Side-chain replacements in a nanobody against a PemK/MazF family toxin

The starting design was a 120-residue nanobody (VHH) directed at a bacterial type II toxin-antitoxin system toxin of the PemK/MazF family. All structures and binding outcomes were computed, and none was checked by experiment. Residues are numbered sequentially along each chain, not by an antibody scheme.

Target: MLQVRRGDIFNVNFGTRAGHEQEGLRPAIVVQSDFHCDLATLWVIPTSTRAHPDVDYHVPVTIQGQRALALIEQLTMIQRPRIKPENYLGHLTTEEMEEISDMMRIFGGLDPHYGLRF

Starting nanobody: QVQLQESGGGLVQAGGSLRLSCAASGSDFSIFNYGWYRQAPGKQRELLASITTQGDTLYADSVKDRFTISRDNAKNTVYLQINSLKPEDTAVYYCNSRLFRLGKPTERYWGQGTQVTVSS

Backbone model:
């Protein structure tokens, strides 16, 4: 079994998707807890290089020297066999993962004060 | 085309160590990710370790803390240090290179392998 950790990046085939979901072969960021990364399924956030409106839930990341956006609103589950060791692309920095974690908390409604700005 | 040549295998006693080398030629070494695999007779090929262009590493649970992958871009070479060897580590060890580009299929190339034999 591979030692997959939160913040690892894999090139994942998302297949055909409807609407605004990401499809095809995309780098994806593992966001599942390290204590639960041996499950048959994993939570991942796909990335995109395409231009999007400037929104706070698209977090800038760098993948093997290339700029991309982590699409927090497209957090999804994949079956663990979709993670192939030959598709390992590295690990995000601590700073990048802190920003992703903060936005996951906000987007998931786990920050009750986010909407109470001055 | 990328050409990969493994070396450094051989016969070693249990508890010993080897350093495997994978020399790459035929294109720019620095833009490839690399991995080490092994295959014992009658078994499926298994990943042991991967290293990215930026030096991030991924290991199989079975070899964690005993094996170390590294790369030297100046020498166009990937290494696998294999320590505390056990008879169960006996296999042919393969080097693999992978070219990642956003939105494109990963290109993969294999070496011919090097035999590691661990005696008790």
């Amino acid at each position: 079994m591979l030692q997959v950790r939160r913040g690892d990046i894999f090139n994942v085939n998302f297949g055909t998707r409807a609407g605004h979901e990401q499809e095809g072969l995309r780098p994806a960021i593992v966001v599942q807890s390290d204590f639960h990364c041996d499950l048959a399924t994993l939570w991942v956030i796909p990335t995109s290089t395409r231009a999007h409106p400037d929104v706070d839930y698209h977090v800038p990341v760098t993948i093997q020297g290339q700029r991309a956006l982590a699409l927090i609103e497209q957090l999804t589950m994949i079956q663990r066999p979709r993670i192939k060791p030959e598709n390992y692309l590295g690990h995000l920095t601590t700073e990048e993962m802190e920003e992703i974690s903060d936005m996951m908390r906000i987007f998931g409604g786990l920050d009750p004060h986010y909407g109470l700005r001055f | 085309q990328v050409q990969l040549q493994e070396s450094g295998g051989g016969l070693v006693q249990a508890g010993g160590s080897l350093r495997l080398s994978c020399a790459a030629s035929g294109s720019d070494f620095s833009i490839f990710n690399y991995g080490w695999y092994r295959q014992a007779p009658g078994k499926q090929r298994e990943l042991l370790a991967s290293i990215t262009t930026q030096g991030d590493t991924l290991y199989a649970d079975s070899v964690k803390d005993r094996f170390t992958i590294s790369r030297d871009n100046a020498k166009n070479t990937v290494y696998l240090q294999i320590n505390s060897l056990k008879p169960e580590d006996t296999a042919v060890y393969y080097c693999n290179s992978r070219l990642f580009r956003l939105g494109k299929p990963t290109e993969r190339y294999w070496g011919q392998g090097t035999q590691v034999t661990v005696s008790s």

In the starting model, CDR2 lay against target L2, F10 and Y88 through H91, while framework D61 and K64 met the target's N-terminus. In CDR1, N33 hydrogen-bonded to target Q64. In CDR3, F100 and L102 rested on target P27 and its surroundings, and R98, T106 and R108 engaged the target loop from P85 to N87. Each design was built on the best one so far, the incumbent, and compared with it.

1. Binding was evaluated for T53D/R98L, which hurt it severely in the prediction. No reliable pose emerged. In CDR2, T53 had only grazed target Q64, whereas R98 in CDR3 had bonded to the backbone of target P85 and lain against E86. Leucine cannot make that side-chain bond, though either replacement could have been responsible.

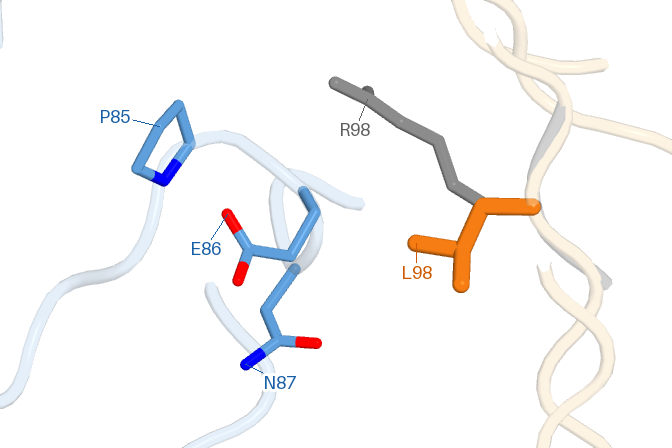
R98L laid onto the earlier pose near target P85, E86 and N87, with the old side chain gray, the new one orange and target residues blue. Dashes in these pictures mark polar contacts in a single prediction; a bond that most other predictions lack is treated as absent in the text.

2. Against the target, the F100W form was predicted to perform better than the incumbent. This CDR3 position kept target P27 and L89, gave up N11 and gained I63 and Q64. The larger indole probably covered this mostly nonpolar patch more fully. F100W was carried forward.

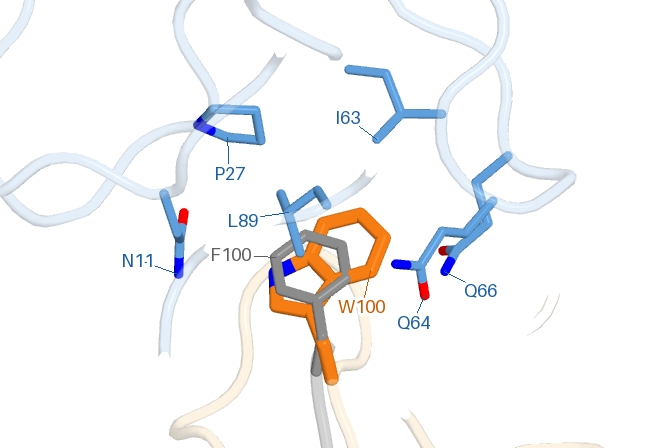
F100W with target N11, P27, I63, Q64, Q66 and L89.

3. Under T53G, predicted affinity moved downward. The faint contact with target Q64 disappeared, although binder D56 and R98 gained contacts. These changes explained little; glycine may have made CDR2 too flexible.

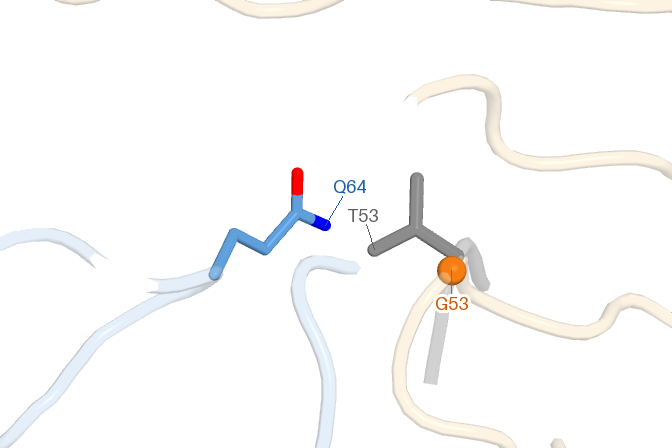
T53G beside target Q64.

4. Grafting R101N/L102N onto the incumbent greatly loosened its predicted grip, leaving no dependable pose. In CDR3, R101 had merely brushed target Q66, but L102 had packed against P27 and T49. Losing that nonpolar packing was a plausible, unisolated cause.

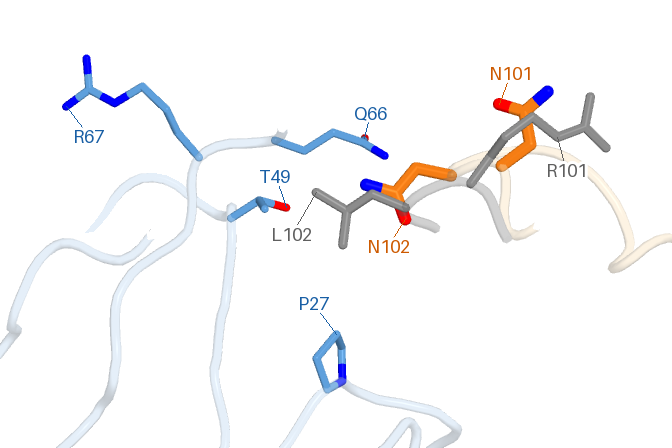
R101N/L102N laid onto the earlier pose near target P27, T49, Q66 and R67.

5. Evaluation of L58R showed it to hurt predicted binding badly, and the complex could not be modelled with confidence. In CDR2, L58 had sat against target L2, F10 and Y88. In this background, arginine apparently did not make up for those hydrophobic contacts.

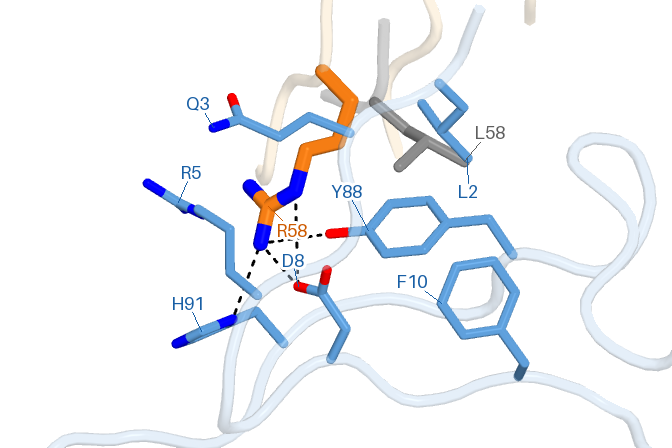
L58R with target L2, Q3, R5, D8, F10, Y88 and H91.

6. The R98A form was predicted to perform worse than the incumbent, and its pose was uncertain. R98 had lain against target E86. A long, basic side chain probably suited that acidic loop residue in a way that a methyl group could not.

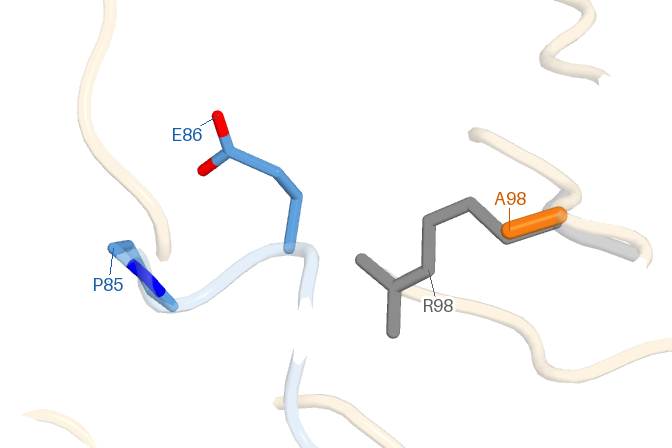
R98A near target P85 and E86.

7. Under T52L, computed affinity fell sharply, with no trustworthy pose. In CDR2, T52 had packed against target Y88 and L89. Leucine is chemically compatible with both, so the contacts did not explain the loss.

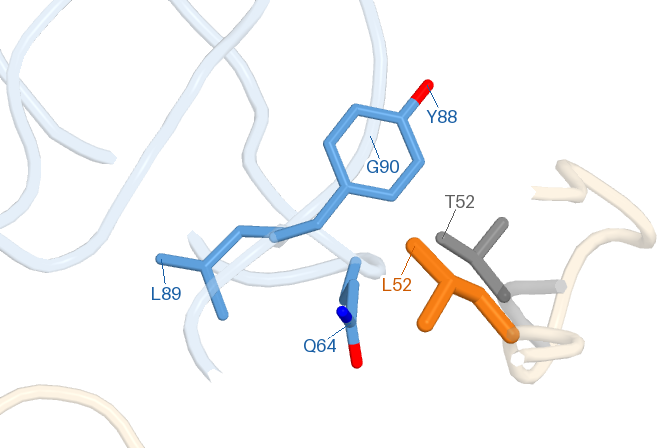
T52L with target Q64, Y88, L89 and G90.

8. Grafting T52L/L102I/G103D onto the incumbent improved its predicted grip. L52 now packed against target Y88 and L89. In CDR3, I102 kept target T49, traded P27 for Q66 and bonded to Q66 through its own backbone. D103 formed a salt bridge with target R26 and a hydrogen bond to T49, where glycine had made no lasting contact. Because T52L alone had fared poorly, the CDR3 pair probably supplied the gain or made the leucine tolerable. All three were kept.

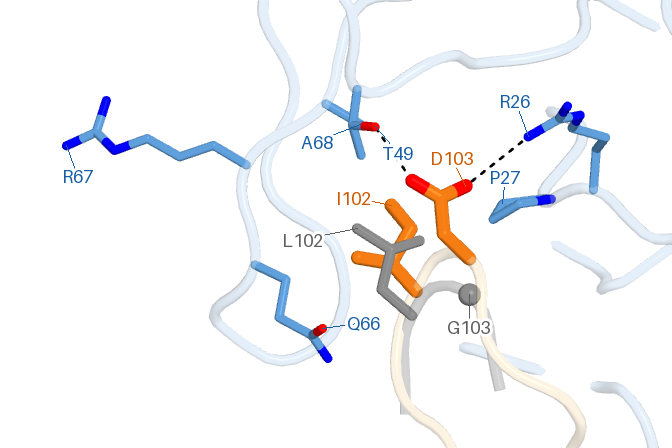
L102I and G103D with target R26, P27, T49, Q66, R67 and A68.

9. Binding was evaluated for N33L/R108D, which neither helped nor hurt it in the prediction. L33 lost the hydrogen bond to target Q64, and D108 lost arginine's contacts with target E86 and N87. Binder L52 and T53 took up contacts with Q64, perhaps compensating. The incumbent was retained.

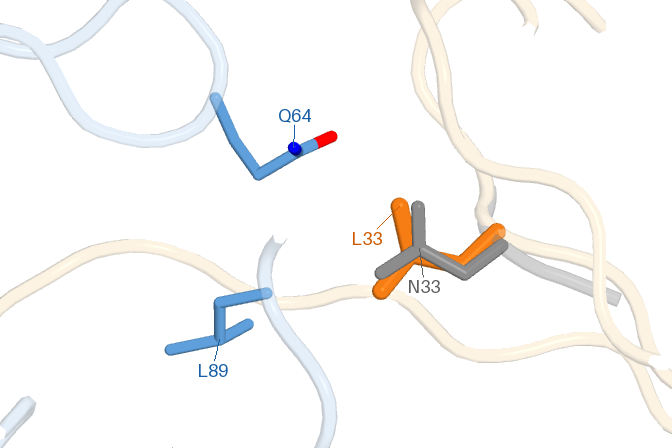
N33L near target Q64 and L89.

10. Against the target, the L58R/R101I form was predicted to outperform the incumbent. R58 left target L2 and P85 but stayed on Y88, bonded to the Q3 backbone and formed a salt bridge with D8, despite the like charge of target R5 nearby. I101, like arginine, only grazed target Q66. Binder D56 gained a hydrogen bond to target Y88, and the W100 backbone gained one to Q66. The contrast with design 5 suggested that R58 needed R101I, the replacements from design 8, or both. The pair was carried forward.

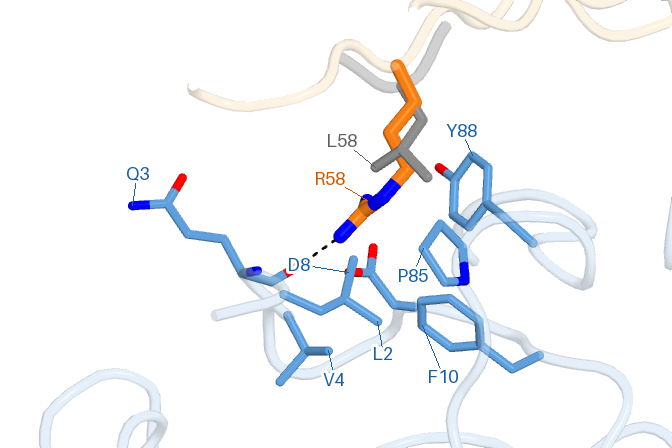
L58R with target L2, Q3, V4, D8, F10, P85 and Y88.

11. Under N33D/L52M/I101R, predicted affinity moved downward. D33 still bonded to target Q64 and R101 still brushed Q66, but M52 lost L89, and binder W100 lost its hold on Q66. Those losses may have outweighed new bonds from binder R98 and R108; no single replacement could be blamed.

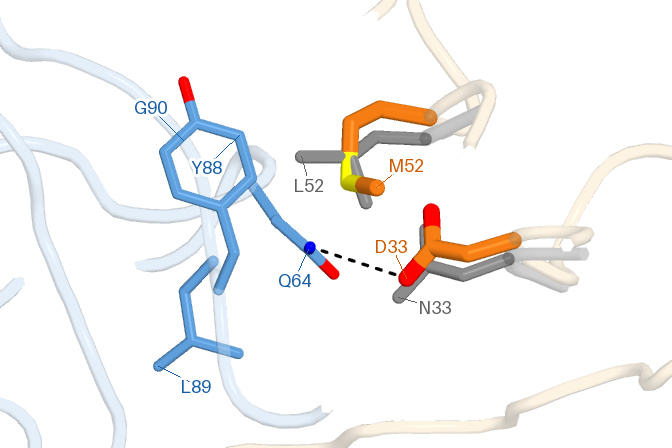
N33D and L52M with target Q64, Y88, L89 and G90.

12. Grafting N33Y onto the incumbent greatly weakened its modelled grip. The hydrogen bond to target Q64 gave way to glancing contacts with Q64, E86, Y88 and L89. Since leucine had been tolerated in design 9, the ring's bulk was a likelier cause than the lost bond alone.

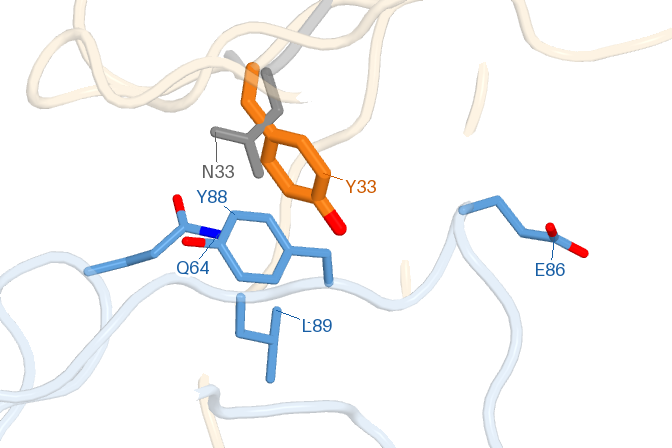
N33Y with target Q64, E86, Y88 and L89.

13. Evaluation of W100N showed severe harm to predicted binding, and no credible pose remained. Tryptophan had spanned target P27, I63, Q64, Q66 and L89, a surface that a small polar amide presumably could not cover.

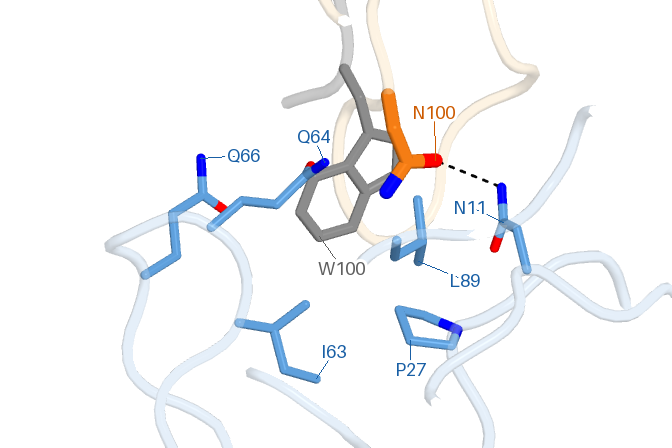
W100N with target N11, P27, I63, Q64, Q66 and L89.

14. The R58Y/I101E/D103G form was predicted to perform worse than the incumbent. Y58 packed against target L2 and P85 but lacked the links to D8 and Q3. G103 gave up target R26 and T49, while E101 only skimmed Q66. The lost charge pairs probably mattered, though their effects were not separated.

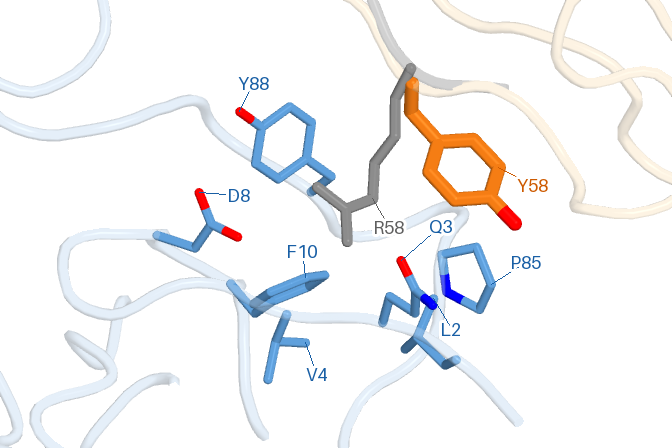
R58Y with target L2, Q3, V4, D8, F10, P85 and Y88.

15. Under W100T, computed affinity dropped steeply, and the pose was unresolved. Threonine, like asparagine, was probably too small to bridge target P27, I63 and L89, reinforcing the case for a large ring here.

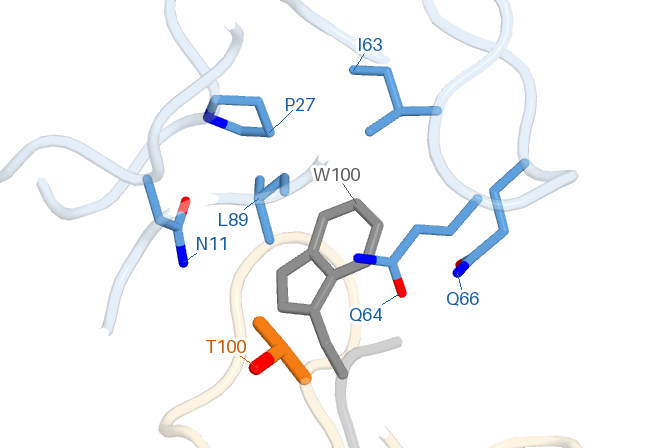
W100T laid onto the earlier pose near target N11, P27, I63, Q64, Q66 and L89.

16. Grafting L52T/W100F/D103G onto the incumbent loosened its predicted grip. Each replacement restored a starting residue. T52 kept target Y88 and L89, but F100 touched N11 in place of I63 and Q64, and G103 again lacked the bonds to R26 and T49. The CDR3 reversions thus seemed the likelier cause.

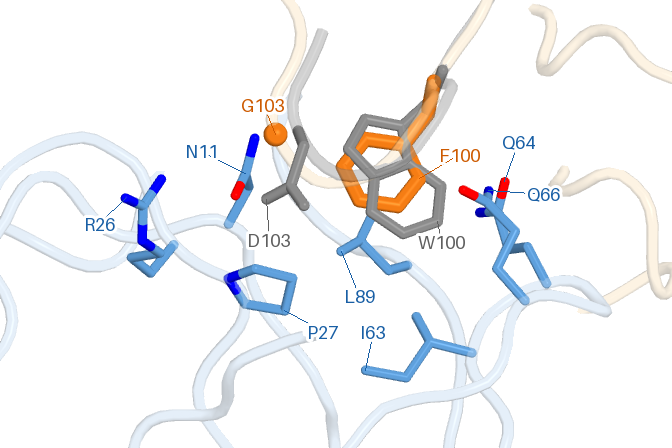
W100F and D103G with target N11, R26, P27, I63, Q64, Q66 and L89.

17. Binding was evaluated for R108D, which helped it in the prediction. In CDR3, R108 had by then only grazed target N87, and D108 made no stable target contact. Binder R98, however, gained a hydrogen bond to N87, so the benefit may have been indirect. The neutral result of design 9 had involved N33L and an earlier background. R108D was kept.

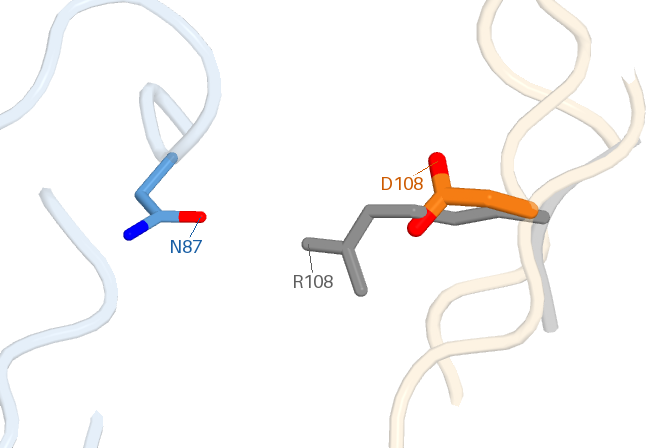
R108D near target N87.

18. Against the target, the D56K form was predicted to perform far worse than the incumbent, with no reliable pose. In CDR2, D56 had hydrogen-bonded to target Y88. Lysine's greater length and opposite charge, close to binder R58, probably disrupted that arrangement.

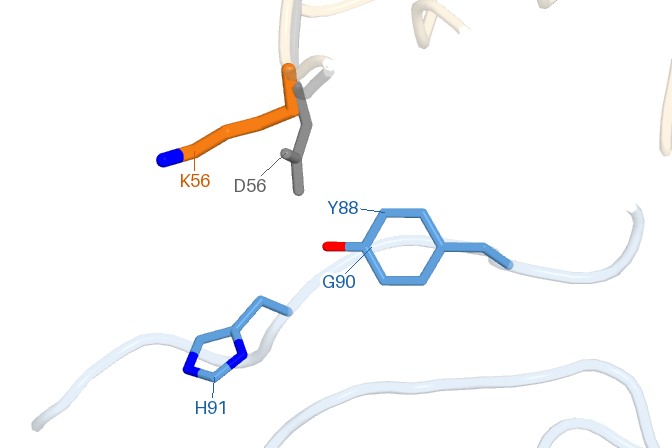
D56K laid onto the earlier pose near target Y88, G90 and H91.

The best overall was design 17, which carried T52L/L58R/F100W/R101I/L102I/G103D/R108D. It was predicted to bind far better than the start, with a confidently modelled interface.

Final nanobody: QVQLQESGGGLVQAGGSLRLSCAASGSDFSIFNYGWYRQAPGKQRELLASILTQGDTRYADSVKDRFTISRDNAKNTVYLQINSLKPEDTAVYYCNSRLWIIDKPTEDYWGQGTQVTVSS

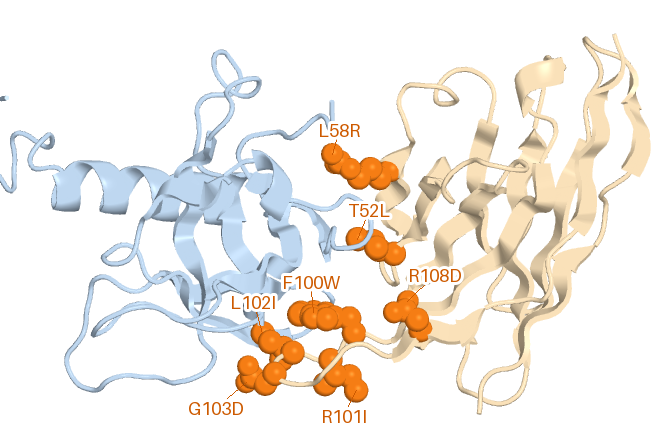
The final complex, with the target pale blue, the binder pale orange and side chains that differ from the start as orange spheres.

The predictions favored a hydrophobic center flanked by polar contacts. The clearest preference was for a large aromatic at binder position 100, with tryptophan best, over target P27, I63 and L89. Beside it they favored a branched nonpolar residue at 102 and an acid at 103 facing target R26 and T49, although these two were never tested singly. Elsewhere they favored arginine at binder 98 against target E86 and N87, aspartate at 56 for target Y88, and a modest side chain at 33 near target Q64. Leucine at binder 52, on target Y88 and L89, and arginine at 58, paired with target D8, were favored only alongside other replacements. Binder positions 101 and 108 offered little direct contact in the final design. The predictions argued against small polar residues at 100, tyrosine at 33, glycine at 53, lysine at 56 and removal of the arginine at 98.